User: What surface does this 92-residue minibinder cover on its target, Streptomyces RNA polymerase subunit sigma-24?

Target: MPQLTRFLVRIGATPFEAADAAHEAFTVAIERWDSIREPRAWLRKVAHRCYLRQTGQRDTPYDPVPDRPGGTCPIAYVTLKEGNQRVLNALAKLPPLQRHVMAWAQDGFTDREIAQALGMREAAVRKNRSRARLRLQQTLVEETGGRDE

Starting binder: SLEELIKIAEEIAKDLDPERAKRLMEGVKYLKEALEGASPEDAKEIMAYSSSFIRTAERAYKASRKIKELFLEEFLDDFIEVMKAFVERNKQ

In silico complex, binder last:
């Protein structure tokens, strides 16, 4: 199962912020477990809210997120080692909404599920996902385009 | 405090299957080792991370077996690896 901390890192959290927000989301889940029907989506929604509260007490997906710590921190090393650093760097260049939509998509959620989670129209999710995908592909090709072919 | 976190982890370990209990206490061993060699900045991060993990595990443990299992599946391996990485950082 895709980990909740990796989702949060993809949307701009530092590895420590991601662990802390994910731990807090589980704390909230403890109080409300019997009412949670779709834990994977629910935890991501709550963890994102916890993350925003911890870093600026704002609940707007368009606000800047704090800069990530360098990759030499042991928490960063463990959290990021399963991720492709080139992909994470490319995600960091996306507009916040496109990055958020892509973070959900990479965990296997459908456009409908993402639309419900973010309070968006499904068509808007599809457009943002398409734009994010094209930008990521272009960025990653540029980083590998040094071949002699 | 570190002593309080160790006591909490020991109580959690009593309710785990033997393999998970061994792994949790392995993580505690690395936590102690990481703090011994840590800079003040690293010690602060080590304590913040480990306290967040251990106290959340305690609350999950008290709440239900299902939540406890889900939390540990998500975070136990990461906790161990993070503490080991801090130990390795102290050598550099």

Model: Its third and fourth helices cover a mostly helical surface, including the target's Phe26, Ile30 and Trp33, its N-terminus, and a patch around Pro74. All structures and binding effects here are a model's predictions, with no experiment behind them.

User: Binder Phe75 touches target Thr5, Ala22, His23 and Phe26, while Arg89 meets target Thr72 and Pro74. What would you expect from changing phenylalanine 75 to aspartate and arginine 89 to methionine?

Model: Much weaker predicted binding, with no reliable placement of the binder. Burying a charge may be responsible, though the replacements aren't separated. The start remains our reference, the best design so far.

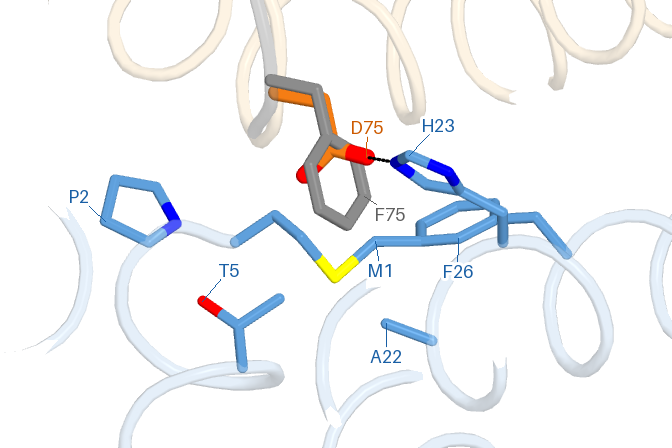
Phenylalanine 75 to aspartate, old side chain gray and new orange, with target residues including Ala22, His23 and Phe26 in blue. In every panel, a dashed line is a polar contact in that particular model; some don't hold up in repeat predictions, and the text doesn't count them.

User: Would alanine 63 to valine, isoleucine 67 to valine, aspartate 77 to glutamate and alanine 85 to glutamate help or hurt? On the target, the first touches Ile30, the second Ile30 and Trp33, the third nothing consistently, and the fourth Pro74.

Model: Help, by prediction, so this variant becomes the reference. Both valines meet target Trp33, Val67 also reaches Phe26, and Glu77 finds Met1. Glu85 lies against target Tyr77 and pairs with Lys81. Nonpolar fit and complementary charge may both contribute.

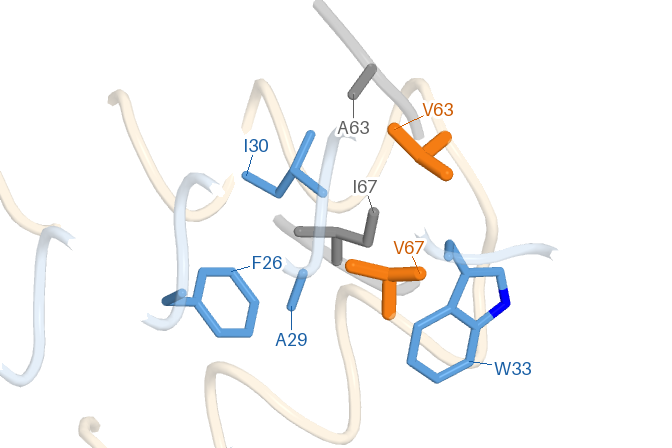
Isoleucine 67 to valine and alanine 63 to valine, near target Phe26, Ile30 and Trp33.

User: Binder Ile12 has no lasting target contact, and Ser52 grazes target His23. True or false: isoleucine 12 to valine with serine 52 to asparagine would outperform the reference.

Model: False, they are predicted to roughly tie, and the reference stays. Val12 remains off the interface and Asn52 still grazes His23, suggesting neither contributes much.

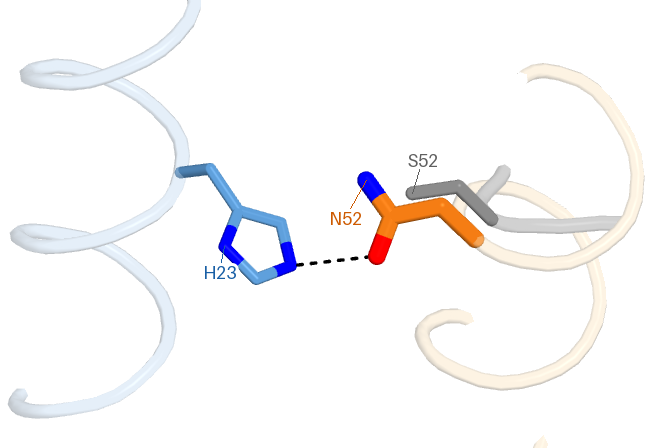
Serine 52 to asparagine, beside target His23.

User: Binder Glu81 forms a salt bridge with target Arg6 and touches Val78. Is binding preserved with glutamate 81 to asparagine, plus serine 52 to asparagine again?

Model: No, predicted binding falls sharply. Asn52 leaves the target, while Asn81 keeps Val78 and hydrogen-bonds to target Glu82 but loses Arg6. Since Asn52 is tolerated in the previous variant, the missing charge is the likelier cause.

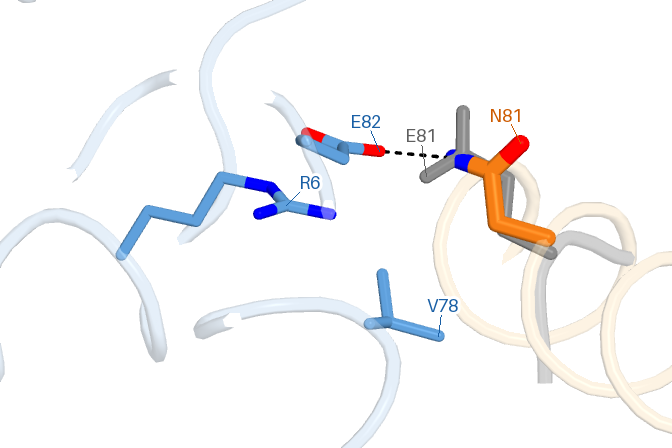
Glutamate 81 to asparagine, with target Arg6, Val78 and Glu82.

User: Binder Arg59 rests on target Ile30, and Val87 has no regular partner. What would arginine 59 to lysine and valine 87 to lysine do?

Model: They are expected to weaken binding greatly. Lys59 only brushes Ile30, Lys87 finds no partner, and binder Thr56 loses target Phe26. Arginine's broad tip may pack better, but Lys87 could also disturb the binder itself.

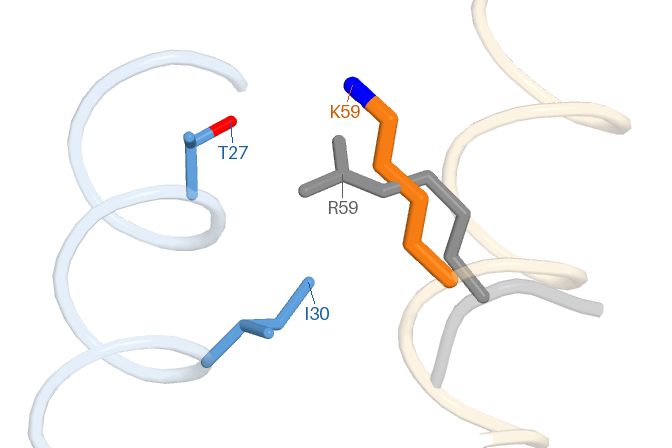
Arginine 59 to lysine, near target Thr27 and Ile30.

User: Binder Tyr49 touches target Pro74, and Val67 touches target Phe26 and Trp33. Would tyrosine 49 to phenylalanine and valine 67 to isoleucine help or hurt?

Model: Hurt, as modelled. Both keep their partners, with Phe49 adding target Ile75 and Ile67 adding Ala29 and Ile30. However, binder Glu74 loses its salt bridge to target Arg40. Extra bulk may nudge the helix away from polar partners.

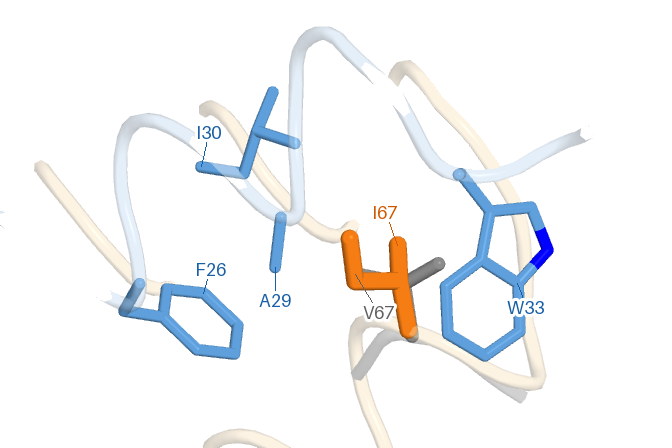
Valine 67 to isoleucine, among target Phe26, Ala29, Ile30 and Trp33.

User: Binder Glu45 skims target Thr72, Pro74 and Tyr77, while Lys66 leans on target Trp33. True or false: glutamate 45 to proline with lysine 66 to glutamate would outperform the reference.

Model: True, by prediction, making this the new reference. Pro45 settles against Pro74, and Glu66 keeps Trp33. A compact nonpolar ring plausibly suits that patch, though either replacement could supply the gain.

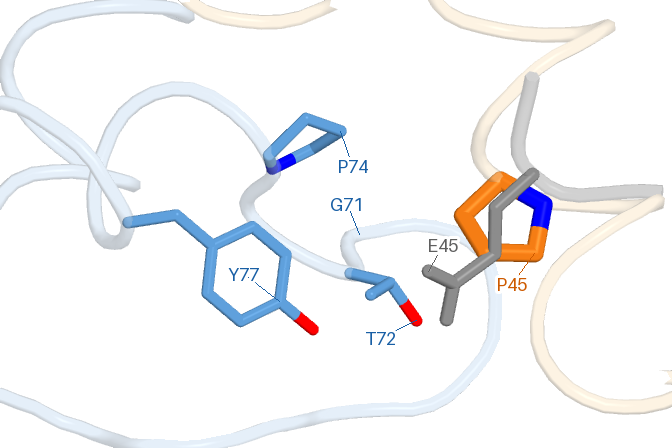
Glutamate 45 to proline, by target Thr72, Pro74 and Tyr77.

User: Binder Leu70 sits among target Phe26, Trp33, Pro39 and Leu43. Asp78 touches target Gln3 and Ile75 and pairs with Arg6. Is binding preserved with leucine 70 to glutamine and aspartate 78 to leucine?

Model: No, it is predicted to drop steeply, and no dependable arrangement emerges. Both chemistries look mismatched: an amide enters a hydrophobic cluster, and a hydrocarbon replaces an arginine's charged partner.

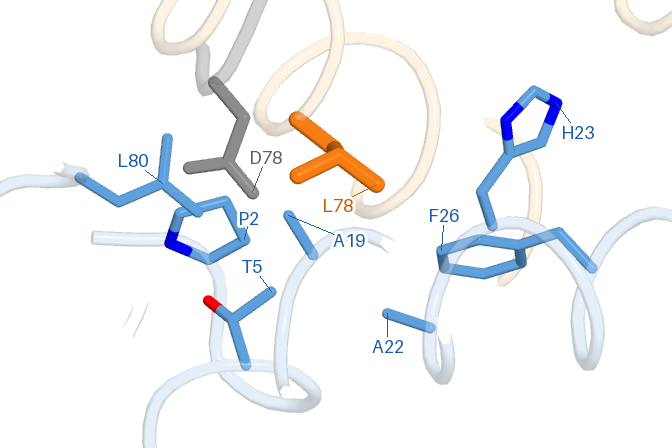
Aspartate 78 to leucine, with target Thr5, Ala22, His23 and Phe26.

User: Binder Pro45 and Phe86 both touch target Pro74, and Phe86 also meets Tyr77. What do you expect from proline 45 to tyrosine and phenylalanine 86 to leucine?

Model: Far weaker computed binding. Tyr45 holds Pro74, but Leu86 hardly reaches it and loses Tyr77. Binder Tyr49 also slips from target Pro74 to Ile75. Redistributing bulk probably spoils the fit around this patch.

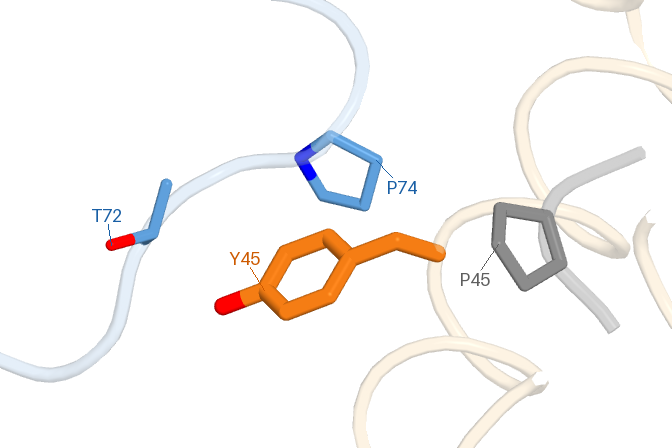
Proline 45 to tyrosine, beside target Thr72 and Pro74.

User: Would proline 45 to glutamate, glutamate 66 to lysine, valine 67 to alanine and glutamate 81 to asparagine help or hurt? Their target partners are, respectively, Pro74; Trp33; Phe26 and Trp33; and Arg6 and Val78.

Model: Hurt, the predictions say. Lys66 and Ala67 retain Trp33, but Glu45 loses Pro74, Ala67 loses Phe26 and Asn81 loses Arg6. Alanine may be too short, though the losses can't be weighed separately.

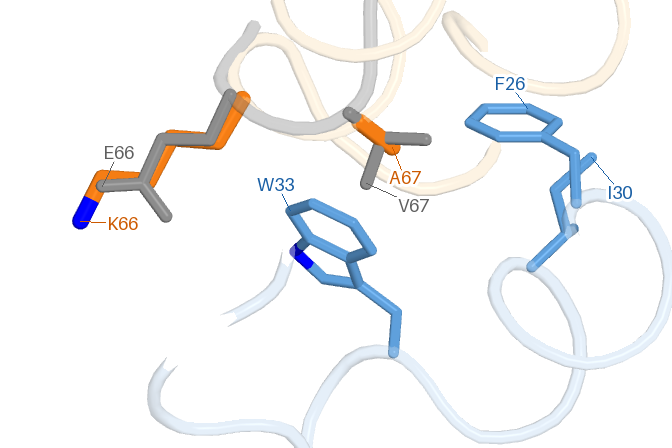
Valine 67 to alanine and glutamate 66 to lysine, near target Phe26, Ile30 and Trp33.

User: Binder Leu5, in the first helix, and Ala57, in the third, lack lasting target contacts. True or false: leucine 5 to aspartate with alanine 57 to leucine would outperform the reference.

Model: True, as computed, and this variant becomes the reference. Neither new residue engages the target, so the contacts don't explain the gain.

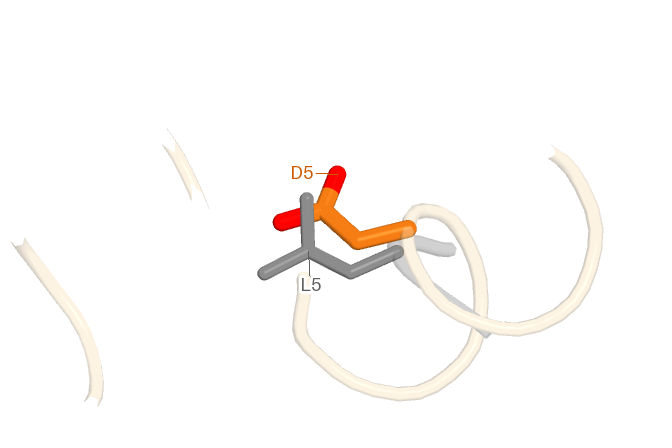
Leucine 5 to aspartate, with no target residue near enough to draw.

User: Binder Phe75 now nestles against target Leu4, Ala22 and Phe26, while Glu85 meets target Tyr77 and Lys81. Is binding preserved with phenylalanine 75 to tyrosine and glutamate 85 to glutamine?

Model: No, modelled binding is greatly reduced. Tyr75 hydrogen-bonds to the backbone of target Ala22 but loses Leu4. Gln85 moves to target Val78 and Thr79, giving up the salt bridge. The new hydrogen bonds may not repay burying a hydroxyl and removing a charge.

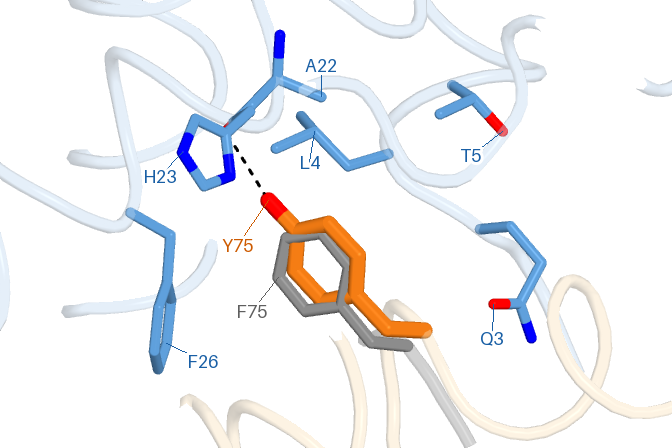
Phenylalanine 75 to tyrosine, among target Leu4, Ala22 and Phe26.

User: What would you expect from tyrosine 49 to isoleucine, glutamate 77 to asparagine, aspartate 78 to threonine and arginine 89 to phenylalanine? In order, they touch target Pro74; Met1; Gln3, Arg6 and Ile75; and Tyr77.

Model: A large predicted weakening. The binder shifts, taking Ile49 to target Phe16 and Ala19, and Thr78 to Phe26. Asn77 and Phe89 make only glancing contact. Losing the bridge to Arg6 may encourage the slide, but no single cause is isolated.

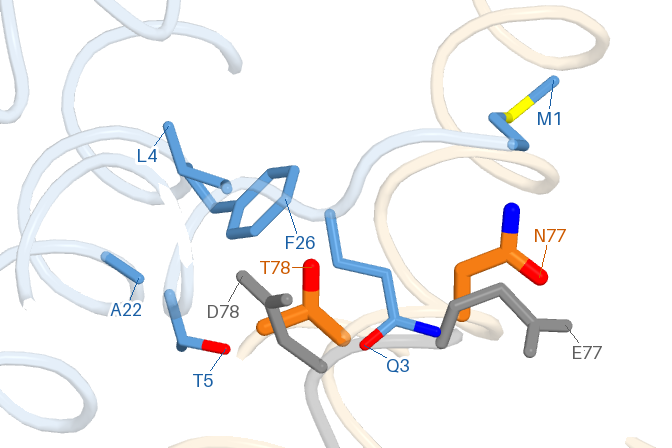
Aspartate 78 to threonine and glutamate 77 to asparagine, with the old binder overlaid on the new pose, near target Met1, Gln3 and Phe26.

User: Would lysine 44 to histidine, proline 45 to threonine, valine 67 to isoleucine and leucine 70 to tryptophan help or hurt? Lys44 has no regular partner, Pro45 touches target Thr72 and Pro74, and the others share target Phe26 and Trp33.

Model: Hurt badly, by prediction. His44 stays unengaged, and Thr45 merely brushes target Ile75. Ile67 and Trp70 keep Trp33 but lose Phe26, which binder Thr56 and Ala60 also leave. Larger side chains may prop the binder off that ring.

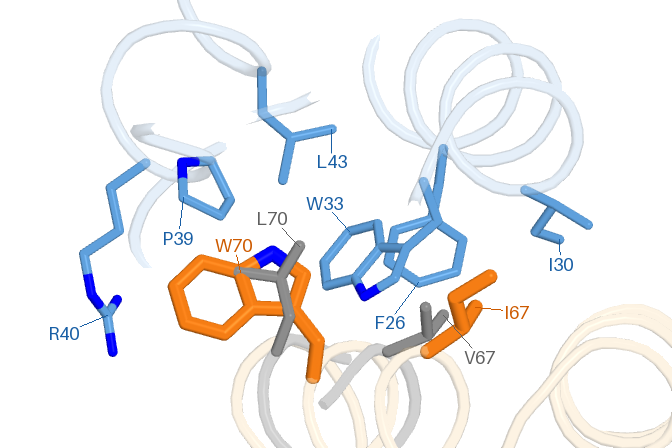
Leucine 70 to tryptophan and valine 67 to isoleucine, with target Phe26, Trp33, Pro39 and Leu43.

User: Binder Glu85 meets target Tyr77 and Lys81, and Phe86 spans target Pro74 and Tyr77. Is binding preserved with glutamate 85 to asparagine and phenylalanine 86 to tyrosine?

Model: No, expected binding is reduced. Asn85 keeps only Tyr77, and Tyr86 only Pro74. The lost salt bridge and thinner aromatic packing are both plausible costs.

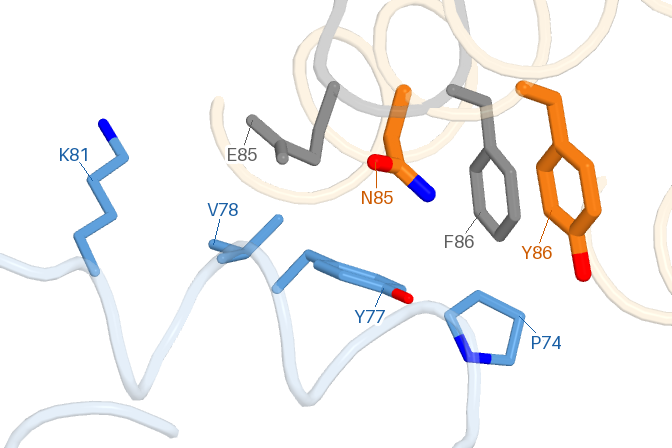
Glutamate 85 to asparagine and phenylalanine 86 to tyrosine, by target Pro74, Tyr77 and Lys81.

User: Binder Glu74 pairs with target Arg40 and Arg44 and hydrogen-bonds to Leu4's backbone, while Glu77 touches target Met1. What would glutamate 74 to aspartate and glutamate 77 to lysine do?

Model: They are predicted to weaken binding severely. Asp74 keeps Leu4 but loses both arginines, and Lys77 trades Met1 for a salt bridge with target Glu82. Aspartate may lack the necessary reach, though the charge reversal could matter too.

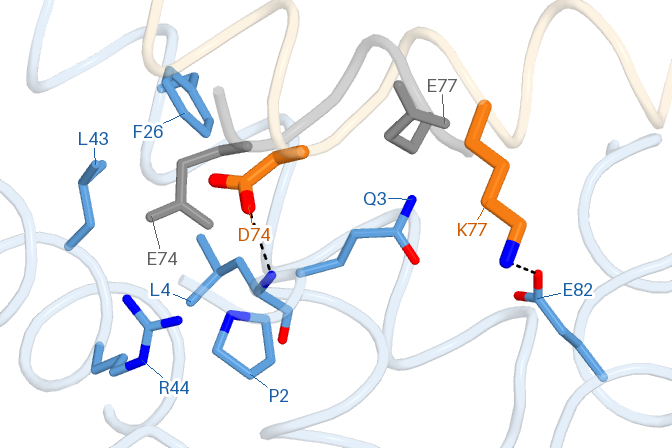
Glutamate 74 to aspartate and glutamate 77 to lysine, near target Leu4, Arg44 and Glu82.

User: Which design comes out best overall?

Model: The current reference, predicted to bind far better than the start. It carries forward Asp5, Pro45, Leu57, Val63, Glu66, Val67, Glu77 and Glu85.

Final binder: SLEEDIKIAEEIAKDLDPERAKRLMEGVKYLKEALEGASPEDAKPIMAYSSSFIRTLERAYKVSREVKELFLEEFLEDFIEVMKEFVERNKQ

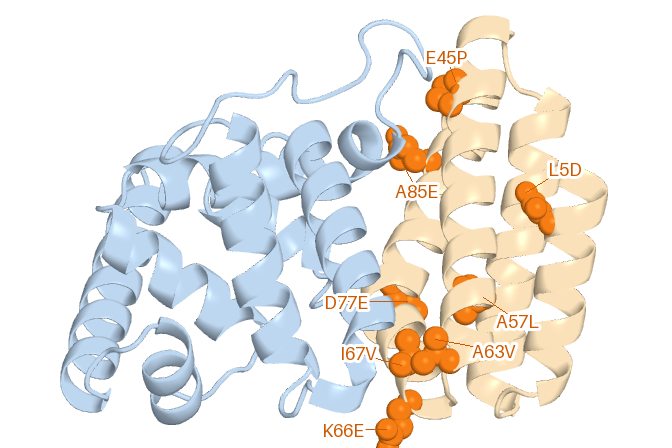
The whole final complex, target pale blue and binder pale orange, with side chains that differ from the start as orange spheres.

User: What does this target want from a binder?

Model: The predictions favor snug nonpolar packing bordered by acids, although grouped replacements leave individual roles inferred. Binder Val67, Leu70, Phe71 and Phe75 cover the surface around target Phe26, with Arg59 against target Ile30. Binder Pro45, Tyr49, Val82 and Phe86 surround target Pro74.

For the charged border, they favor Glu74 reaching target Arg40 and Arg44, Asp78 and Glu81 facing target Arg6, and Glu85 facing target Lys81. They argue against shortening Glu74, neutralizing the other acids, putting polar groups at binder positions 70 or 75, enlarging 67 or 70, and shrinking 86, even when new contacts appear.